Researcher: The target is a CENP-V/GFA domain-containing protein from Rhodospirillales.

Target sequence: MKLLRSRLKMTTKGKCLCGAIEVTSDEKPDQIIACYCESCQKACGGGASFNIIKTDEGARLSKGETKIYNDTADSGNSLERHFCGMCGSPIFSVTTAYPGLKIWKAGLFSDIDGLEVITNIWCDSAPSWSTINHSIPSHGKSRQ

Starting minibinder sequence: NEEEEEFEREVERLAEEAPSMSKEEAQKRVRELIRRIAESGLSQSALRRLATALVIIFAKHESQ

Computed backbone of the complex, before any changes:
Amino acid sequence: MKLLRSRLKMTTKGKCLCGAIEVTSDEKPDQIIACYCESCQKACGGGASFNIIKTDEGARLSKGETKIYNDTADSGNSLERHFCGMCGSPIFSVTTAYPGLKIWKAGLFSDIDGLEVITNIWCDSAPSWSTINHSIPSHGKSRQ
Amino acid sequence: NEEEEEFEREVERLAEEAPSMSKEEAQKRVRELIRRIAESGLSQSALRRLATALVIIFAKHESQ
Repeated sequence: MKLLRSRLKMTTKGKCLCGAIEVTSDEKPDQIIACYCESCQKACGGGASFNIIKTDEGARLSKGETKIYNDTADSGNSLERHFCGMCGSPIFSVTTAYPGLKIWKAGLFSDIDGLEVITNIWCDSAPSWSTINHSIPSHGKSRQ
Repeated sequence: NEEEEEFEREVERLAEEAPSMSKEEAQKRVRELIRRIAESGLSQSALRRLATALVIIFAKHESQ
């Protein structure tokens, strides 16, 4: 009988608004990318999406199944936007630009206070009413 | 950790080189590094940080 290796994991959980979808992550998230592109505004219903990058092994759906909106980026890369079919919460995206990664939406996770946005992308698309912290790196045809 | 530091140097070098690459070359370089990092034995924290940096590099290139 093989001994089970006990490894200390700081797992964390997330769920959509209605609770039909749950995610379990092997580690607490620590870094957020804010994307101000128009598609993220529409997909998330605000001025930006807030994203946590994980490998496919770093988190899994532990309850429920997502629905998928399929899109194609201007580059020809496919983009799948996964969301809850019951409540509409955005869950994660995958793209052929980053095989083996999932782009999780930060608001899913229950333990996100104190996380930092480490960069802003697509800032030229940001609506005038959005508040961008310009003390952190910003990209996307905005000033440096 | 030596392996993590080596990947960090590779990512930094790619960040410096990517602005002078075509989009296709930058995408190829980012995909290759993502694969190598995902197959490494690094901690999940290191994997996340390195993968995040690579996503930023390509996102900057796309927005040029």

Modeller: All structures and outcomes here are computed, not measured, with each effect judged by comparing the scores of predicted interfaces.

Researcher: Binder I34, in helix 2, rests against target Y98 and L101. What does I34V do?

Modeller: It scores far below the starting design, and the binder has no reliable placement. Valine is only one carbon smaller, which suggests that this hydrophobic contact needs isoleucine's full reach.

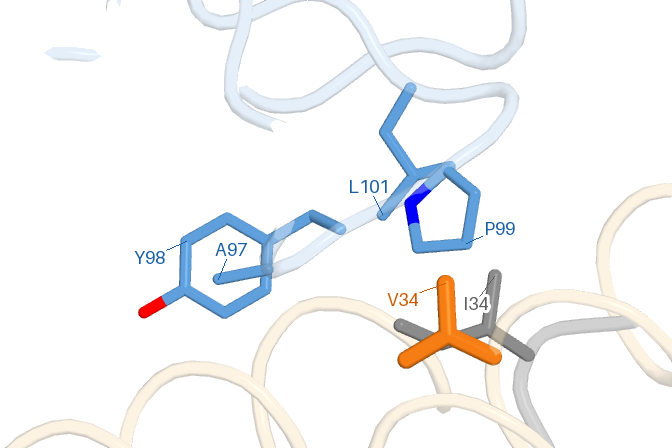
Binder I34V, with the old side chain in gray, the new one in orange, and target A97, Y98, P99 and L101 in blue. These views use one predicted model apiece and draw its polar contacts as dashes; the description keeps to bonds found in a majority of the models.

Researcher: In helix 3, binder I56 lies against target I33 and T119. How does I56K fare?

Modeller: By the model, it is much less likely to bind than the start. No dependable complex emerges, plausibly because lysine brings a charge onto a largely nonpolar patch.

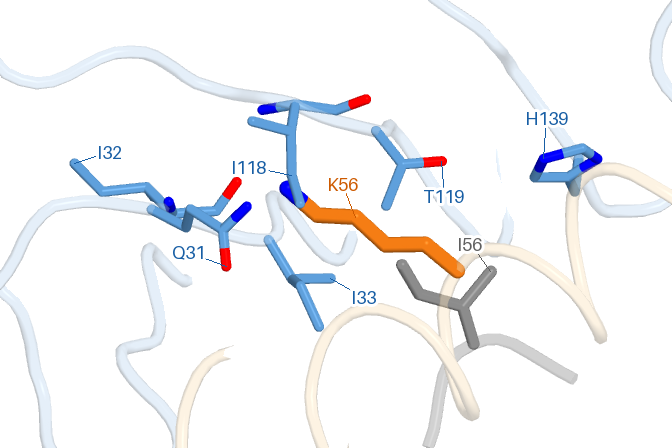
Binder I56K, laid onto the earlier design's pose, near target I33, I118 and T119.

Researcher: What about R31Y with S45E? Binder R31 hydrogen-bonds to target N77 and the T96 backbone and touches P99, while the backbone of binder S45 bonds to target E27.

Modeller: The pair is far inferior to the start by the score, and its docking is uncertain. Tyrosine may fail to replace arginine's bonds, or glutamate may repel target E27, but the two effects cannot be separated.

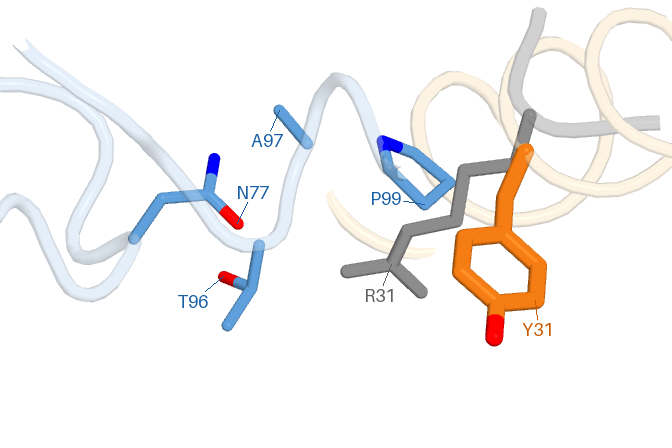
Binder R31Y beside target N77, T96, A97 and P99.

Researcher: Binder Q27 also hydrogen-bonds to target N77. What happens with Q27L?

Modeller: This variant scores far below the start, and the prediction cannot settle on a pose. Leucine's side chain cannot form hydrogen bonds, so losing that polar link is a likely cause.

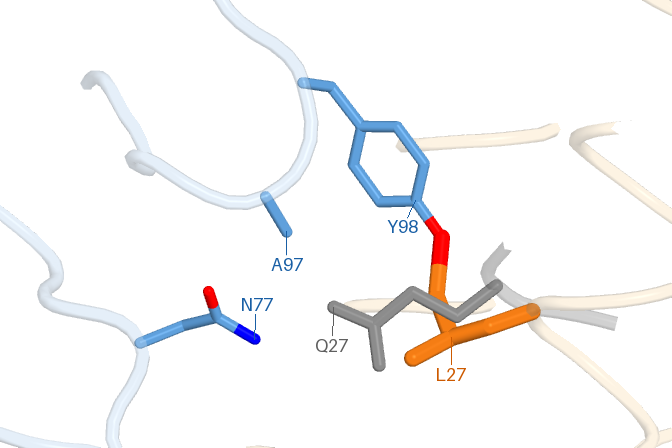
Binder Q27L with target N77, A97 and Y98.

Researcher: Binder E62 only grazes target S75 and W122. How does E62T compare?

Modeller: It is inferior to the start by the score. Threonine brushes the same residues, and binder F58 gains a contact with target S75, so the contacts do not explain the decline.

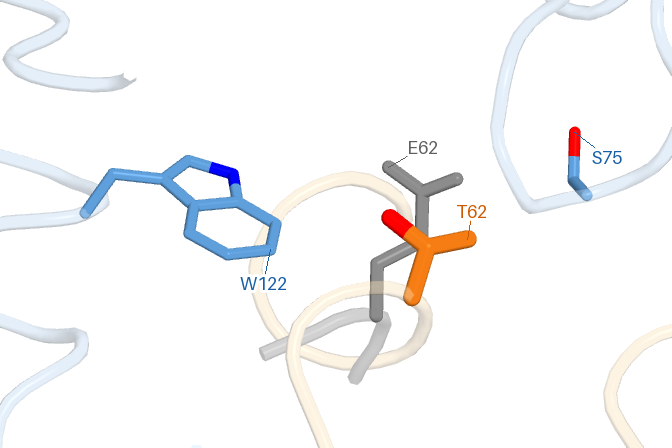
Binder E62T near target S75 and W122.

Researcher: Binder A38, in helix 2, makes no consistent contact with the target. What comes of A38L?

Modeller: It scores far above the start and becomes the running best. Leucine reaches target T55, G100 and L101, probably extending the hydrophobic contact around binder I34 into space that alanine leaves empty.

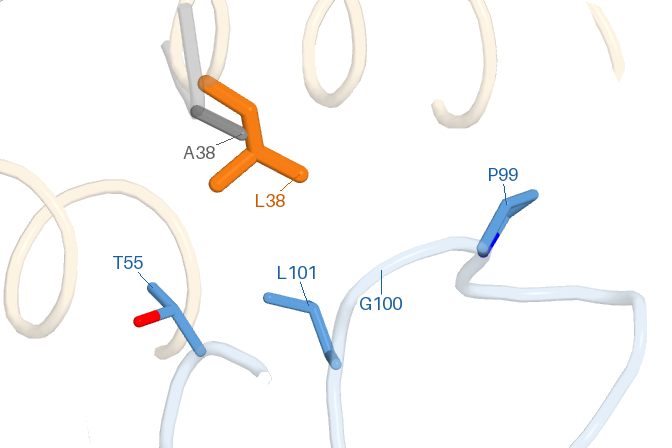
Binder A38L with target T55, P99, G100 and L101.

Researcher: With A38L carried forward, what does S45R do? Binder S45 has that backbone hydrogen bond to target E27.

Modeller: It scores about level with the running best and is not kept. Arginine only skims target E27, and the backbone bond is absent. Opposite charges nearby apparently gain little without a steady pairing.

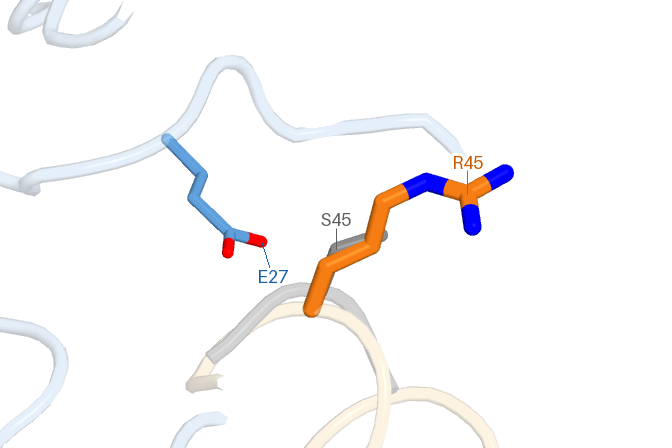
Binder S45R beside target E27.

Researcher: Binder A51 sits against target L101, and binder K60 against target H139. How do A51E and K60L fare together?

Modeller: The model rates this variant much less likely to bind than the running best, and gives it no trustworthy pose. A larger, charged residue against target L101 is a plausible cause, though neither substitution is tested alone.

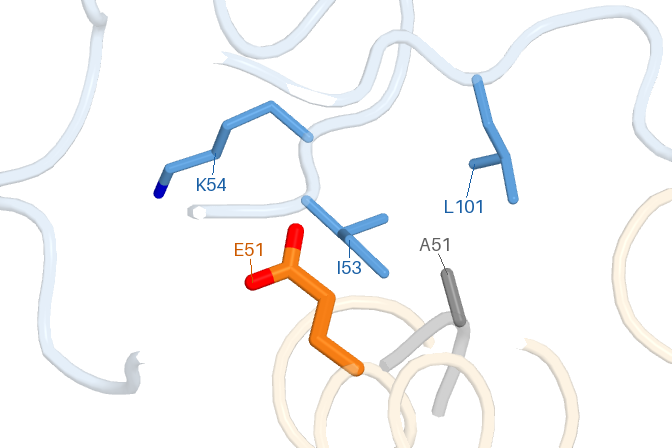
Binder A51E with target I53, K54 and L101.

Researcher: Binder T52 touches target I33 and I53, both in strands. What about T52F?

Modeller: It scores far below the running best. The ring meets target I33, I118 and T119 but leaves I53, and binder I34 loses target L101. The added bulk seems to shift how the binder sits.

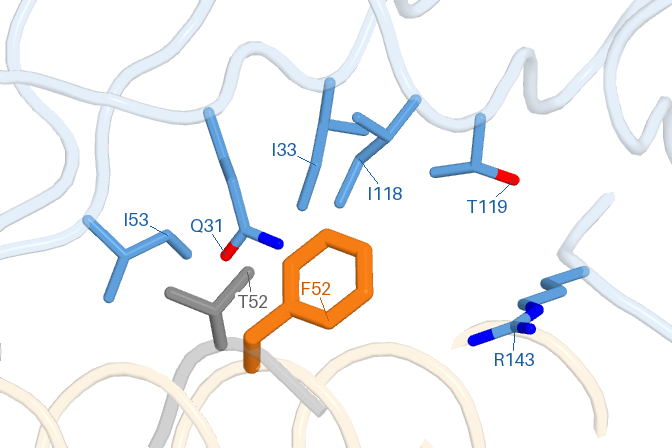
Binder T52F among target I33, I53, I118 and T119.

Researcher: Binder V30 leans on target Y98. What does V30L change?

Modeller: By the score, it is far inferior to the running best. Leucine still touches target Y98, but binder I34 loses target L101, binder T52 loses target I53, and binder V55 loses its backbone bond to target Y98. The longer side chain may wedge the surfaces apart.

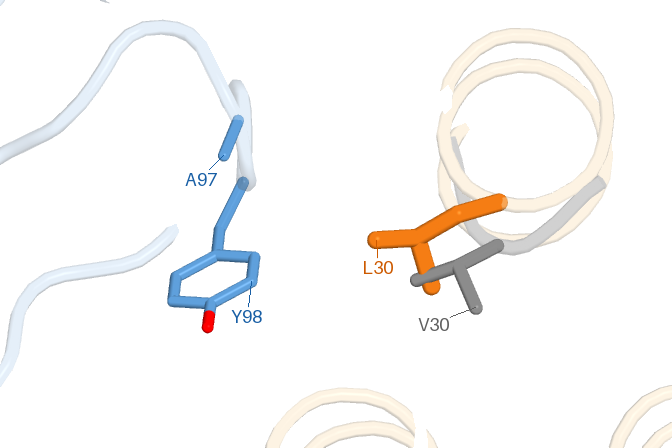
Binder V30L beside target A97 and Y98.

Researcher: Binder L47, in helix 3, rests on target T55. How does L47D do?

Modeller: It is much less likely to bind than the running best, by the model, with no well-defined complex. Aspartate probably gives up nonpolar packing while putting a charge where it is costly to shed water.

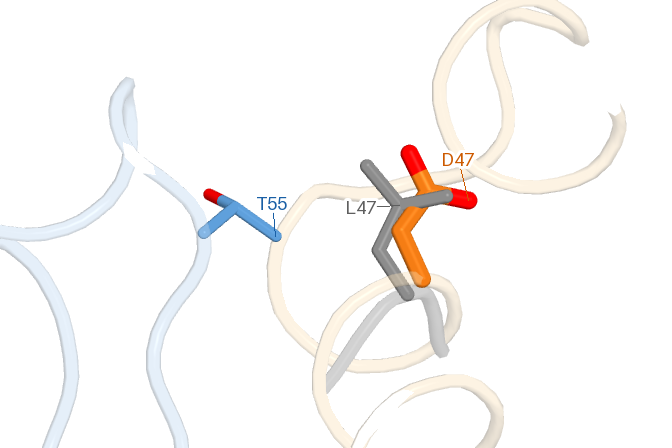
Binder L47D, laid onto the earlier design's pose, with target T55.

Researcher: Binder V55 contacts target I53 and Y98, besides its backbone bond to that tyrosine. And V55A?

Modeller: That scores far below the running best, and the binder's position becomes uncertain. Alanine has the same backbone, so the likely loss is valine's two methyl groups filling the space by those target residues.

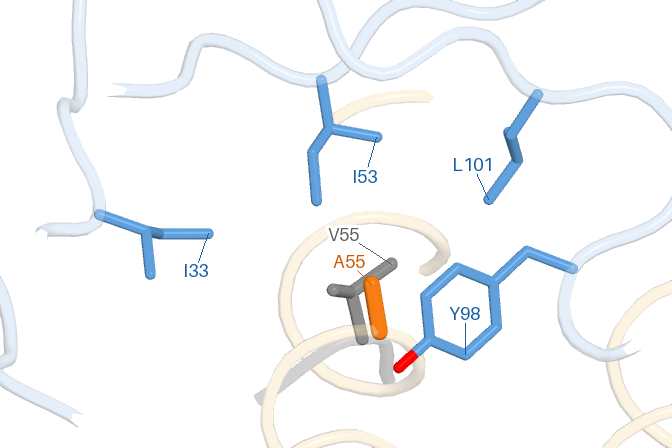
Binder V55A among target I33, I53, Y98 and L101.

Researcher: In the running best, binder I56 contacts target I33, I118 and T119, while binder E62 grazes target W122. What about I56T with E62L?

Modeller: The pair is inferior by the score. Threonine keeps only target T119, and leucine brushes target S75. Binder S45 and T52 lose target E27 and I53 respectively, and binder R48 is no longer near target K54. Reduced hydrophobic packing at binder position 56 could be responsible, but E62L may contribute.

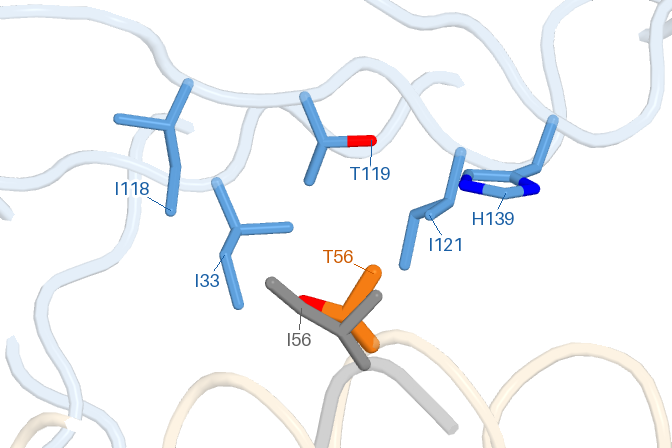
Binder I56T with target I33, I118, T119 and I121.

Researcher: Binder F58 lies against target A97 and Y98, and binder K60 against target H139. What do F58H and K60A do together?

Modeller: This variant scores above the running best and replaces it. Histidine both touches and hydrogen-bonds to target Y98, alanine still meets target H139, and binder V55 loses its backbone bond to target Y98. A polar ring may suit the tyrosine, or shedding lysine may help, so neither substitution takes sole credit.

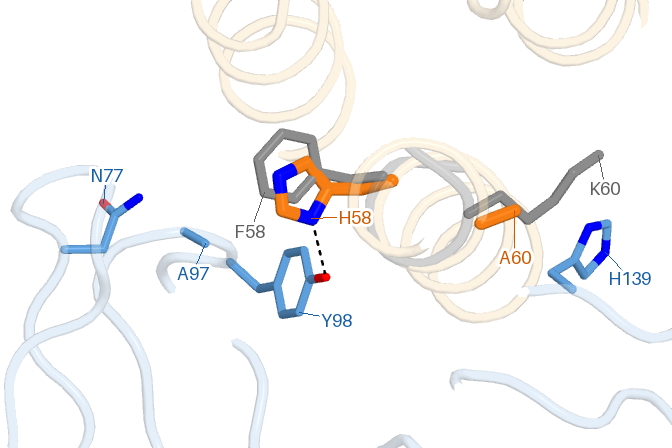
Binder F58H and K60A with target N77, A97, Y98 and H139.

Researcher: The running best now carries A38L, F58H and K60A. Binder I34 still touches target Y98 and L101, so how does I34F compare?

Modeller: It is far inferior by the score. Phenylalanine keeps both partners and binder R48 gains a hydrogen bond to target Q31, but binder Q27 loses target A97 and binder V30 loses target Y98. Taken with I34V, this suggests a site fitted closely to isoleucine's size and shape.

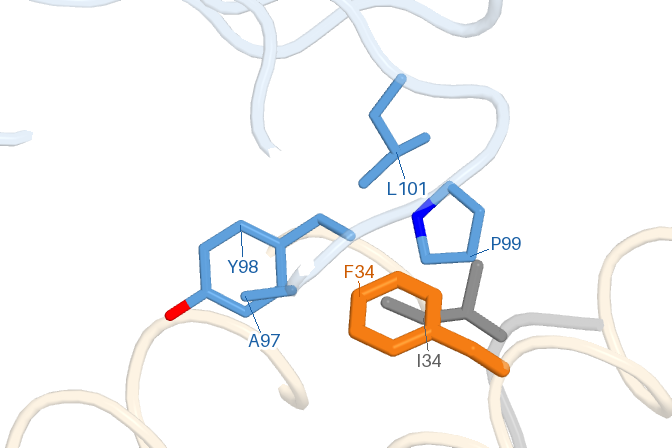
Binder I34F beside target A97, Y98, P99 and L101.

Researcher: Binder R48 lies against target E27 and forms salt bridges with it and target D30. What is the effect of R48A?

Modeller: By the model, it is more likely to bind, and it becomes the running best. Alanine only just reaches target I53, and binder L38 loses target L101, so the contacts do not readily explain the gain. Binder R49 pairs with target D30 in this variant, which may make the neighbouring arginine dispensable.

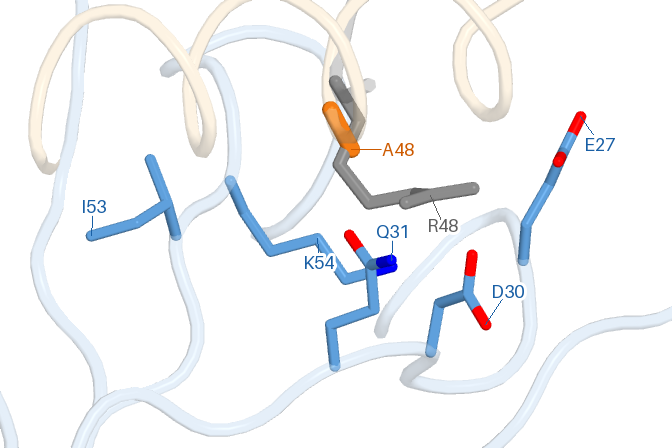
Binder R48A with target E27, D30, I53 and K54.

Researcher: With R48A retained, what about R31Q plus E62M? Binder R31 bonds to target N77 and the T96 backbone and touches P99, while binder E62 skims target S75 and W122.

Modeller: The score is essentially unchanged, and the running best stays. Glutamine hydrogen-bonds to the backbone of target T96 and A97 and rests on A97, methionine grazes target W122, and binder V30 loses target Y98. Glutamine may stand in for arginine as a donor, though the two substitutions could also offset each other.

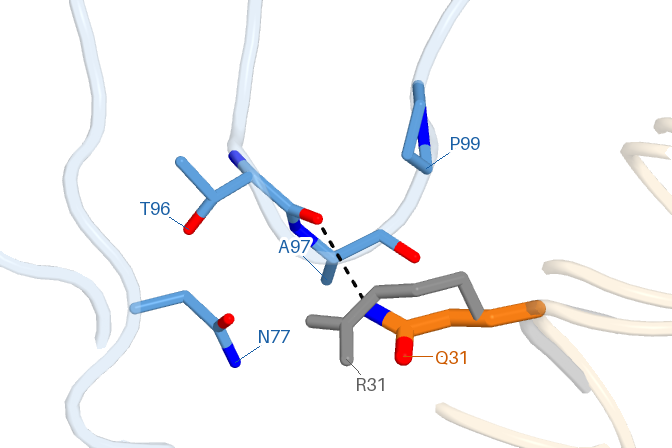
Binder R31Q near target N77, T96, A97 and P99.

Researcher: Binder A59 sits on target I121. How does A59Q fare?

Modeller: It scores on a par with the running best and is not adopted. Glutamine keeps target I121 and adds hydrogen bonds to target Y98 and W122, while binder R31 loses its bond to target N77. The gains and the loss may cancel.

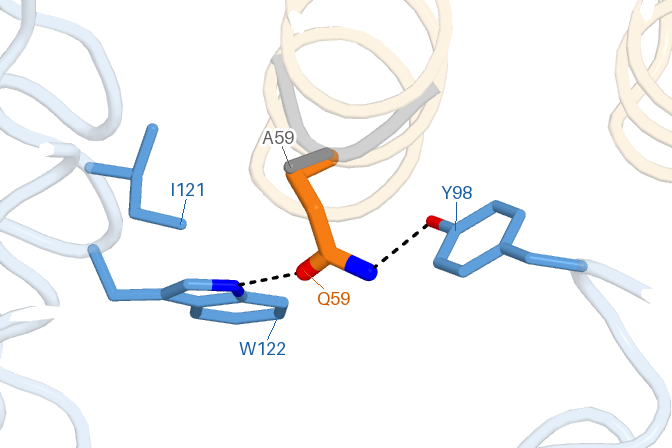
Binder A59Q with target Y98, I121 and W122.

Researcher: Which design is best overall?

Modeller: The one carrying A38L, R48A, F58H and K60A. It scores far above the start, and its interface is predicted with confidence.

Final sequence: NEEEEEFEREVERLAEEAPSMSKEEAQKRVRELIRRILESGLSQSALARLATALVIIHAAHESQ

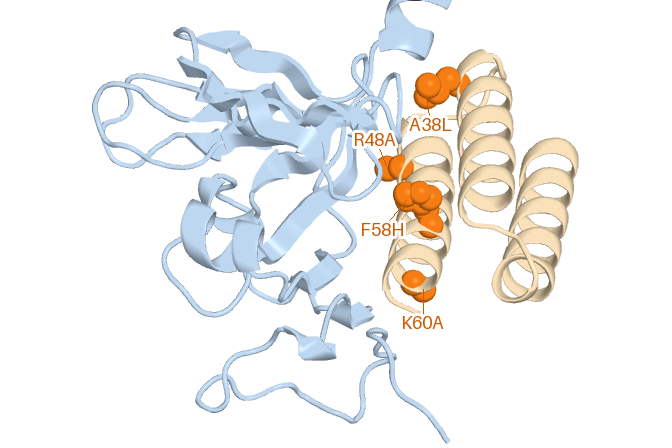
The whole final complex, with the target in pale blue, the binder in pale orange, and the side chains that differ from the start as orange spheres.

Researcher: What does this target want from a binder?

Modeller: The predictions favor a closely fitted, mostly hydrophobic face built from helices 2 and 3. Binder V30, I34 and V55 gather around target Y98, with binder I34 and A51 covering target L101. Binder T52 and I56 lie on the strand surface around target I33, and binder L47 meets target T55. Leucine at binder position 38, reaching target T55 and G100, gives the clearest single gain.

Around that core, they favor hydrogen-bonding side chains at binder positions 27 and 31, facing target N77 and the loop holding T96. Histidine at binder position 58 and alanine at 60 are favored as a pair. Alanine is preferred to arginine at binder position 48 despite the lost salt bridges, and extra hydrogen bonds from position 59 bring no net benefit.

The predictions argue against shrinking binder I34 or V55, or enlarging V30, I34 or T52. They also disfavor lysine at binder position 56, aspartate at 47 and possibly glutamate at 51, which suggests keeping charge off the nonpolar face. Added hydrophobic bulk appears to help where it reaches unused target surface, and to hurt where the fit is already close.